# Designing a minibinder for Gar1

The target is the H/ACA RNA-protein complex protein Gar1, from Thermoprotei.

Target sequence: MRRLGKVIRAKGRKIIVKATFAPRINQIVYGYDLNPIGRIADVFGPVNSPYVSVLLNVNVNGTKYLGRYLFIKPGFRHRR

Starting minibinder: MTKEEVKREFGLSDEKYDSIASEVRNQVKRDDLSDDMVAMIVYDLVAQGISPSSKGFTRIRAAGAQ

Backbone model:
């Protein structure tokens, strides 16, 4: 798992992560518990430390993840 | 985070803060961008010496996102 960044906001079905790199849109996002919690929906801000909006899966409580790190899987090795 | 916190941290005037914040809103183009989020983005930009209109600022949205 690659660490994406910390959750800084949660509102409705979306959470905002302060990341250290810009992830690809629609990548699956995993919580600190390593459960899939949603997908990347939007990326904006400074390129070296962007804000990342995650659209949560149904029945996921976004406030559970406030102040916690989220994760994504690394890219496909066979393409390199 | 608030406008006044960012102004105090960097010694910004109302005019300077408002100019940067206006450009942030123009570049991000999210209707749900709260004043709190704008303040955080302005903080990051000033701290790093980055303009919202520069290549140091990114904007990528999923298809169908508003």
């Amino acid at each position: 798992m690659r660490r994406l960044g910390k959750v800084i906001r949660a509102k409705g079905r979306k959470i905002i992560v302060k990341a250290t790199f810009a992830p690809r849109i629609n990548q699956i996002v995993y919580g600190y518990d390593l459960n899939p919690i949603g997908r990347i929906a939007d990326v904006f801000g400074p390129v070296n430390s962007p804000y990342v909006s995650v659209l949560l899966n149904v029945n996921v409580n976004g406030t559970k993840y406030l102040g916690r790190y989220l994760f994504i899987k690394p890219g496909f090795r066979h393409r390199r | 985070m608030t406008k006044e916190e960012v102004k105090r941290e960097f010694g910004l005037s109302d005019e300077k803060y408002d100019s940067i914040a206006s450009e942030v809103r123009n570049q991000v183009k999210r209707d749900d961008l709260s004043d709190d989020m704008v303040a955080m983005i302005v903080y990051d930009l000033v701290a790093q010496g980055i303009s919202p209109s520069s290549k140091g600022f990114t904007r990528i949205r999923a298809a169908g996102a508003q």

Every structure and binding effect described here is computed rather than measured.

## 1. Positions 58 and 60

The first design changes T to V at position 58 and I to R at position 60, and is predicted to bind more tightly. V58 keeps threonine's contacts with target F44, G45 and V47 and adds V43. R60 still lies against target I25 and pairs with the V43 backbone, but also hydrogen-bonds to the backbone of P23. Either addition could explain the gain, and this design becomes the running best.

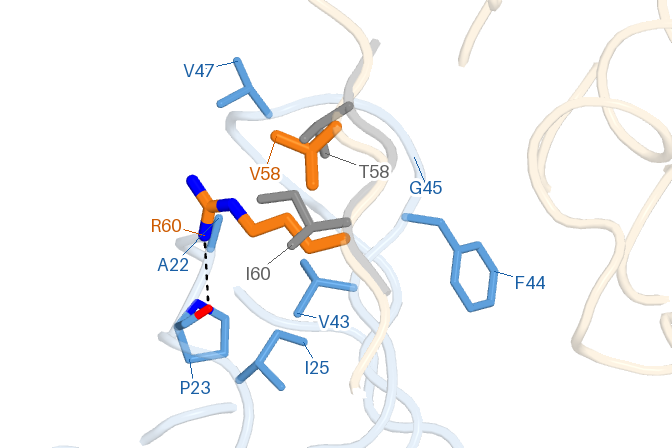
T to V at 58 and I to R at 60 near target P23, I25, V43 and F44, with old side chains gray, new ones orange and target residues blue. The close-ups each come from a single predicted structure, whose polar contacts are dashed; a bond that most other predictions lack is treated as absent in the text.

## 2. Positions 31, 44 and 57

Substituting D to E at position 31, D to Q at 44 and F to Y at 57 is expected to reduce affinity. E31 gains a salt bridge to target K14 but sits near the like-charged D42. Q44 trades a salt bridge with target K18 for hydrogen bonds to K18 and S49, while Y57 still touches G45. Binder M40 also leaves target I8 and R9. The new polar contacts may not repay these losses, and the running best stands.

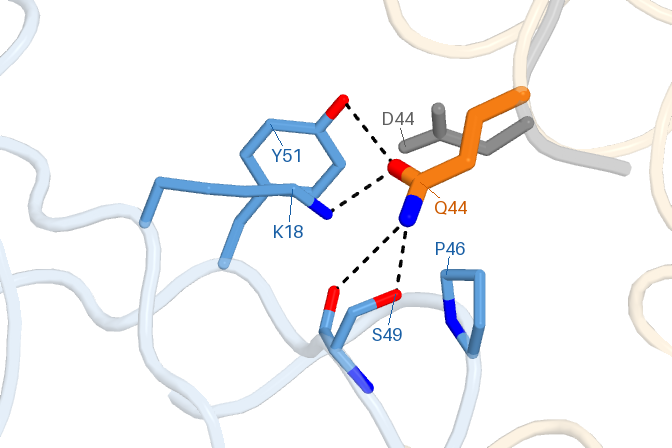
D to Q at 44, with target K18, P46, S49 and Y51.

## 3. Positions 31 and 37

D to N at position 31 and M to Y at 37 bring a large predicted loss and are dropped. The binder cannot be placed reliably on the target. D31 has no stable contact to lose, whereas M37 rests on target F44 and Y51, so a poor fit for the rigid tyrosine ring is the likelier cause.

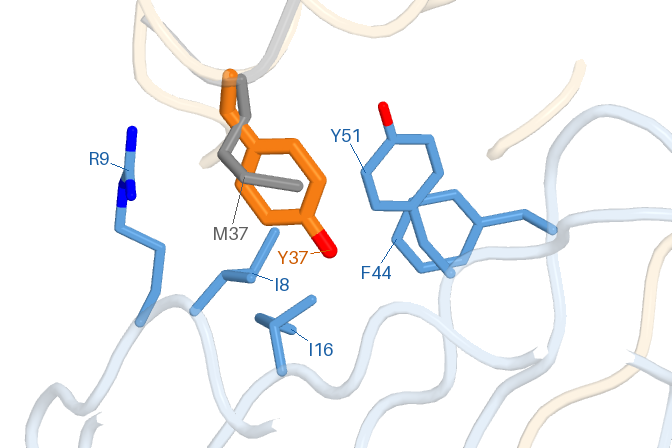
M to Y at 37, laid onto the earlier pose beside target I16, F44 and Y51.

## 4. Positions 57 and 62

With F to L at position 57 and A to I at 62, the binder is predicted to bind much more weakly. Both residues gain a neighbor on the target: P46 for L57, and I25 for I62. However, binder R60 loses its hydrogen bond to target P23, and M40 and Q48 lose contacts too. Extra bulk at 62 may unsettle the neighboring strand. Neither substitution is kept.

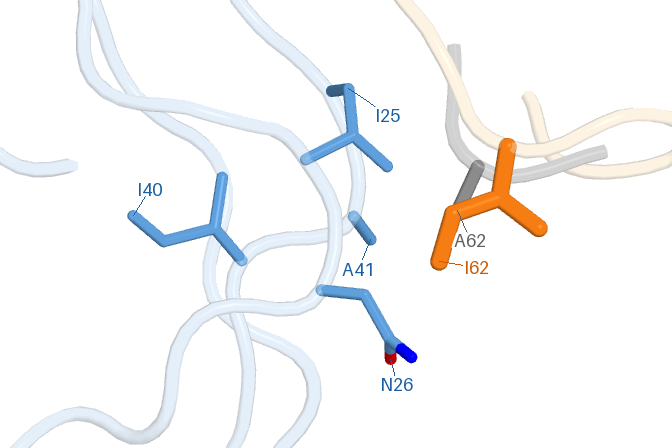
A to I at 62, with target I25 and A41.

## 5. Positions 31 and 56

Changing D to S at position 31 and G to D at 56 is expected to enhance affinity. Residue 31 has no lasting target contact before or after, and D56 makes the same backbone hydrogen bond to target V47 as glycine. The contacts do not explain the gain, but both substitutions join the running best.

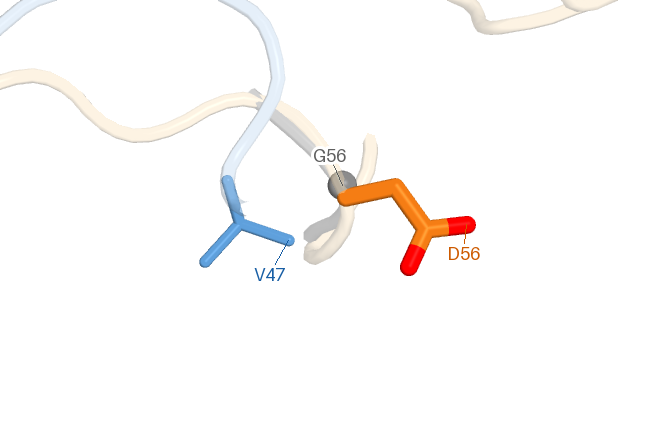
G to D at 56, beside target V47.

## 6. Positions 36 and 56

A design with D to E at both position 36 and position 56 underperforms badly in silico and is set aside. E36 retains the salt bridge to target R9, and E56 the backbone bond to V47. Elsewhere, binder L33, M40 and D44 lose close contact with target F44, R9 and Y51, respectively. The charges are unchanged, so side-chain length appears to matter at one or both sites.

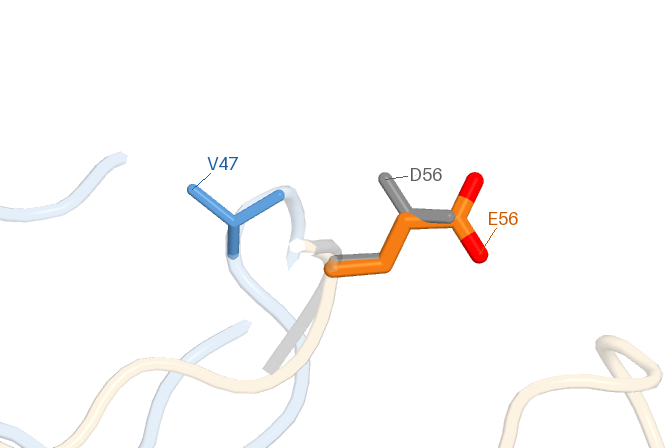
D to E at 56, beside target V47.

## 7. Positions 58 and 59

V to Y at position 58 and R to L at 59 are expected to reduce affinity sharply. The pose shifts: Y58 only grazes the target, while L59 takes over the backbone bond to G45 and the contacts with F44 and V47. Binder V28 and L33 come away from target F44. Tyrosine may be too large for valine's site, letting leucine slide in. The running best is unchanged.

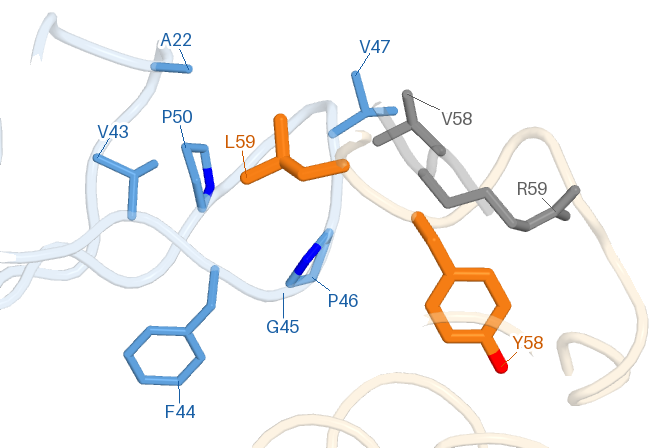
V to Y at 58 and R to L at 59 near target F44, G45 and V47, with the old binder laid onto the new pose.

## 8. Positions 28 and 62

Next come V to P at position 28 and A to N at 62, for a predicted loss. Proline gives up valine's contact with target F44, and binder V58 loses that ring as well. N62 keeps the backbone bond to target A41 and reaches I25. Poorer coverage of hydrophobic F44 is a plausible cause, and the pair is discarded.

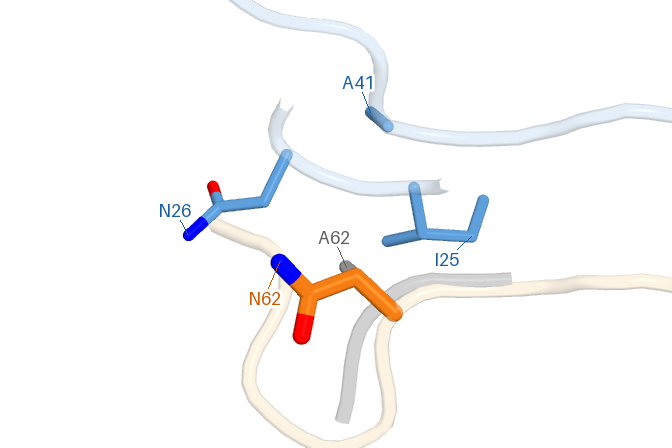
A to N at 62, with target I25, N26 and A41.

## 9. Positions 59 and 61

The design carrying R to Y at position 59 and R to F at 61 is predicted to bind far more weakly. Y59, like arginine, only brushes target V43 and F44. F61 still lies against target D42 but offers that acid no positive charge, which may be costly. Binder M40 also loses target I8 and R9. Both arginines stay in the running best.

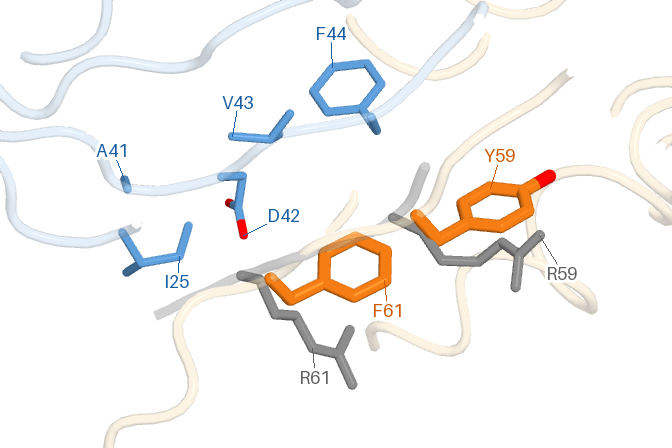
R to Y at 59 and R to F at 61, with target D42, V43 and F44.

## 10. Positions 45 and 55

L to T at position 45 and K to P at 55 underperform in silico and are left behind. Neither position touches the target consistently, before or after, so direct contacts offer no explanation. Threonine is less suited to helices than leucine, and proline restricts a loop, so the cost may lie in the binder's own shape.

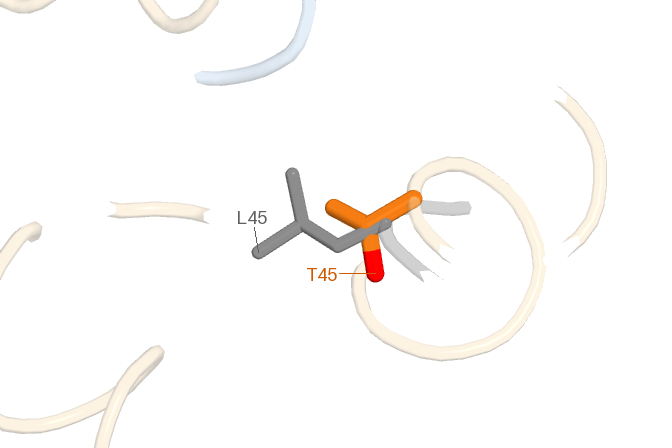
L to T at 45, with no target residue close enough to draw.

## 11. Positions 41, 43 and 59

Together, I to L at position 41, Y to R at 43 and R to H at 59 yield a predicted gain. L41 covers target F44 and Y51 as isoleucine does. R43 comes just within reach of target Y51, and H59 remains at the margin of the interface. Binder Q48 gains a hydrogen bond to target S49, although L33 loses F44. No one substitution can take the credit, and all three carry forward.

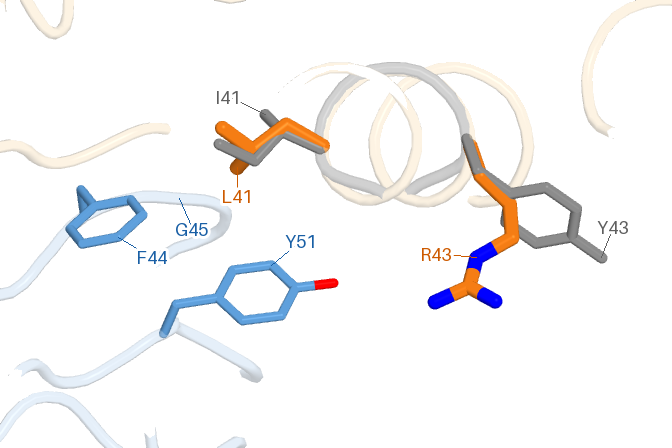
I to L at 41 and Y to R at 43, with target F44, G45 and Y51.

## 12. Positions 57 and 62

Affinity is expected to fall steeply with F to M at position 57 and A to V at 62. M57 adds a contact with target P46, and V62 keeps alanine's hold on A41. Yet binder R60 leaves target I25, R61 loses a salt bridge to D42, and D44 leaves P46. As in design 4, a larger residue at 62 may disturb the strand. The running best holds.

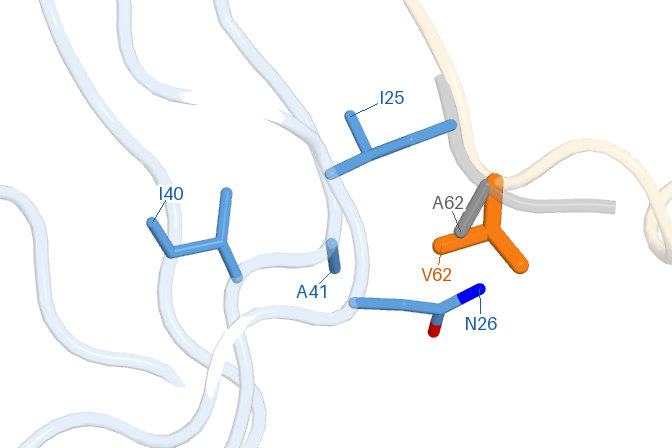
A to V at 62, with target I25 and A41.

## 13. Positions 9 and 30

With E to R at binder position 9 and R to K at 30, the design outperforms the running best in silico and replaces it. Binder residue 9 makes no stable target contact in either form. K30 gives up arginine's salt bridge to target D42 and its contact with F44, while staying near the like-charged K14. Meanwhile, binder L33 returns to target F44 and R43 hydrogen-bonds to Y51, which may outweigh those losses.

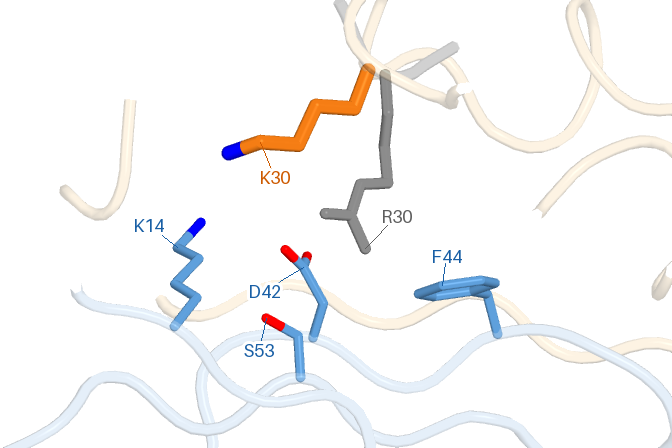
R to K at 30, with target K14, D42 and F44.

## 14. Positions 57 and 61

F to Y at position 57 and R to D at 61 produce a large predicted loss, so neither is adopted. Y57 touches target G45 just as phenylalanine does. D61, however, replaces the salt bridge to target D42 with two negative charges close together, and binder A62 loosens against target A41. Repulsion is the most likely explanation.

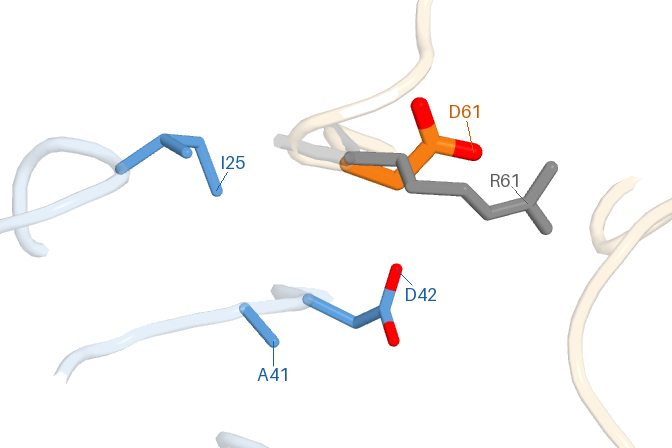
R to D at 61, with target A41 and D42.

## 15. Positions 37 and 57

Substituting M to S at position 37 and F to W at 57 is expected to weaken binding greatly, and no dependable pose emerges. Serine is too small and polar to replace methionine against target I16, F44 and Y51, though the bulkier tryptophan near G45 may contribute. Alongside design 3, this suggests that position 37 needs a flexible, hydrophobic side chain. The running best remains.

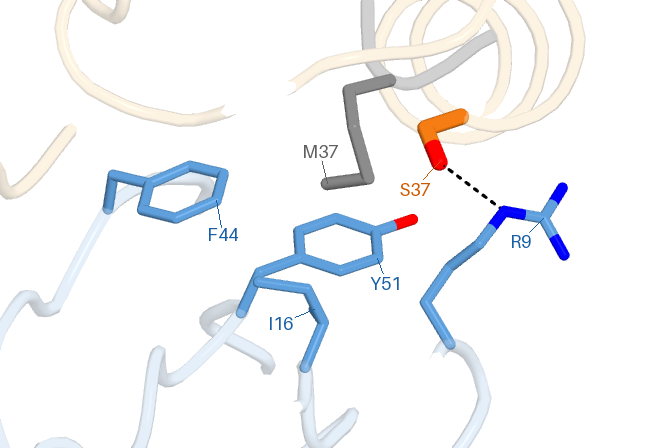
M to S at 37, with target I16, F44 and Y51.

## 16. Positions 58, 59 and 64

V to I at position 58, H to R at 59 and G to A at 64 leave predicted affinity essentially unchanged. I58 preserves the contacts with target G45 and V47, and residue 64 stays out of the interface. R59 swaps contact with target F44 for a salt bridge to D42, while binder R61 loses its own. The exchanges may simply cancel, and the running best is retained.

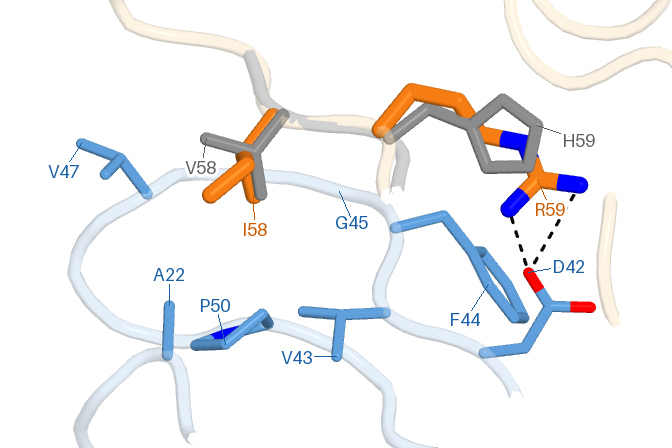
V to I at 58 and H to R at 59, with target D42, F44, G45 and V47.

## 17. Positions 40 and 59

M to E at position 40 with H to F at 59 is predicted to bind more weakly. E40 exchanges methionine's packing against target I8, R9 and Y51 for a salt bridge to R9 and a hydrogen bond to Y51. Binder D36 loses its bridge to the same arginine, and F59 only skims target F44. The likely result is less packing with no extra ion pair, and the design is not kept.

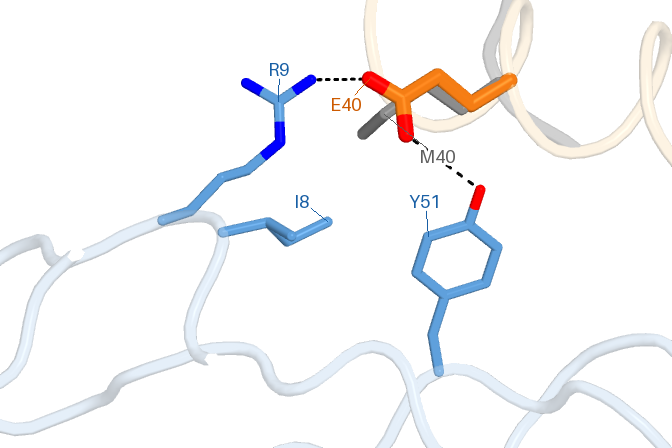
M to E at 40, with target I8, R9 and Y51.

## 18. Positions 30, 43 and 61

K to R at position 30, R to H at 43 and R to A at 61 give a predicted loss. R30 recovers its contacts with target D42 and F44, but binder L33 again leaves F44. H43 loses the hydrogen bond to target Y51, and A61 cannot form a salt bridge with D42. These losses apparently outweigh the recovery, and the running best stays.

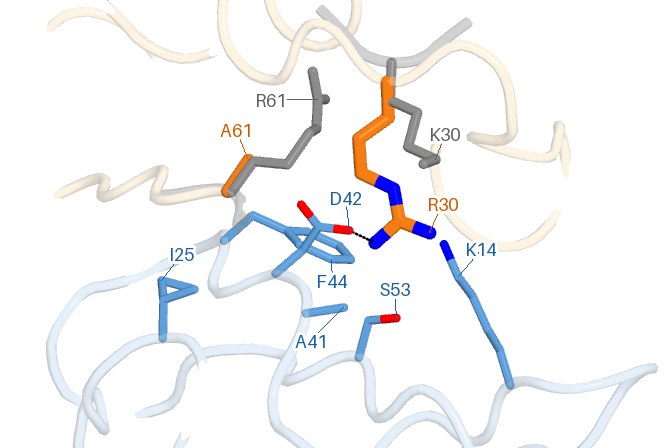
K to R at 30 and R to A at 61, with target K14, D42 and F44.

## What Gar1 wants from a binder

The best design overall is design 13, which accumulates the substitutions from designs 1, 5, 11 and 13. It has a confidently modelled interface and is predicted to bind far more tightly than the starting minibinder.

Final sequence: MTKEEVKRRFGLSDEKYDSIASEVRNQVKKSDLSDDMVAMLVRDLVAQGISPSSKDFVHRRAAGAQ

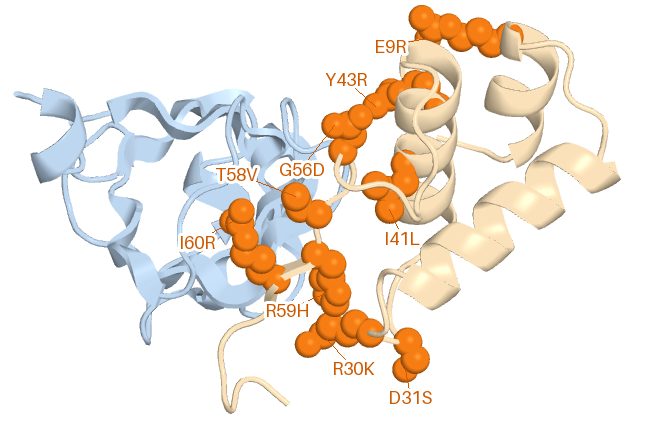
The final complex, with the target pale blue, the binder pale orange and side chains that differ from the start as orange spheres.

Because substitutions come in groups, the preferences at individual positions are inferences. The predictions favor a hydrophobic core: binder V28, L33, M37 and L41 around target F44, with M37, M40 and L41 against Y51. Designs that replace either methionine fare worse.

They also favor backbone pairing along the target's exposed edge, from binder 56, 58, 60 and 62 to target V47, G45, V43 and A41, respectively. Valine or isoleucine suits 58, arginine at 60 can reach target P23, and alanine is preferred at 62. Every design that enlarges A62 or replaces F57 underperforms.

Around this core, the predictions favor short acids at binder 36 and 44, facing target R9 and K18, and arginines at 43 and 61, facing target Y51 and D42. Lysine is preferred at 30 and aspartate at 56. They argue against an acid at 61, aromatic bulk at 37 or 58, and adding polar contacts at the expense of existing packing.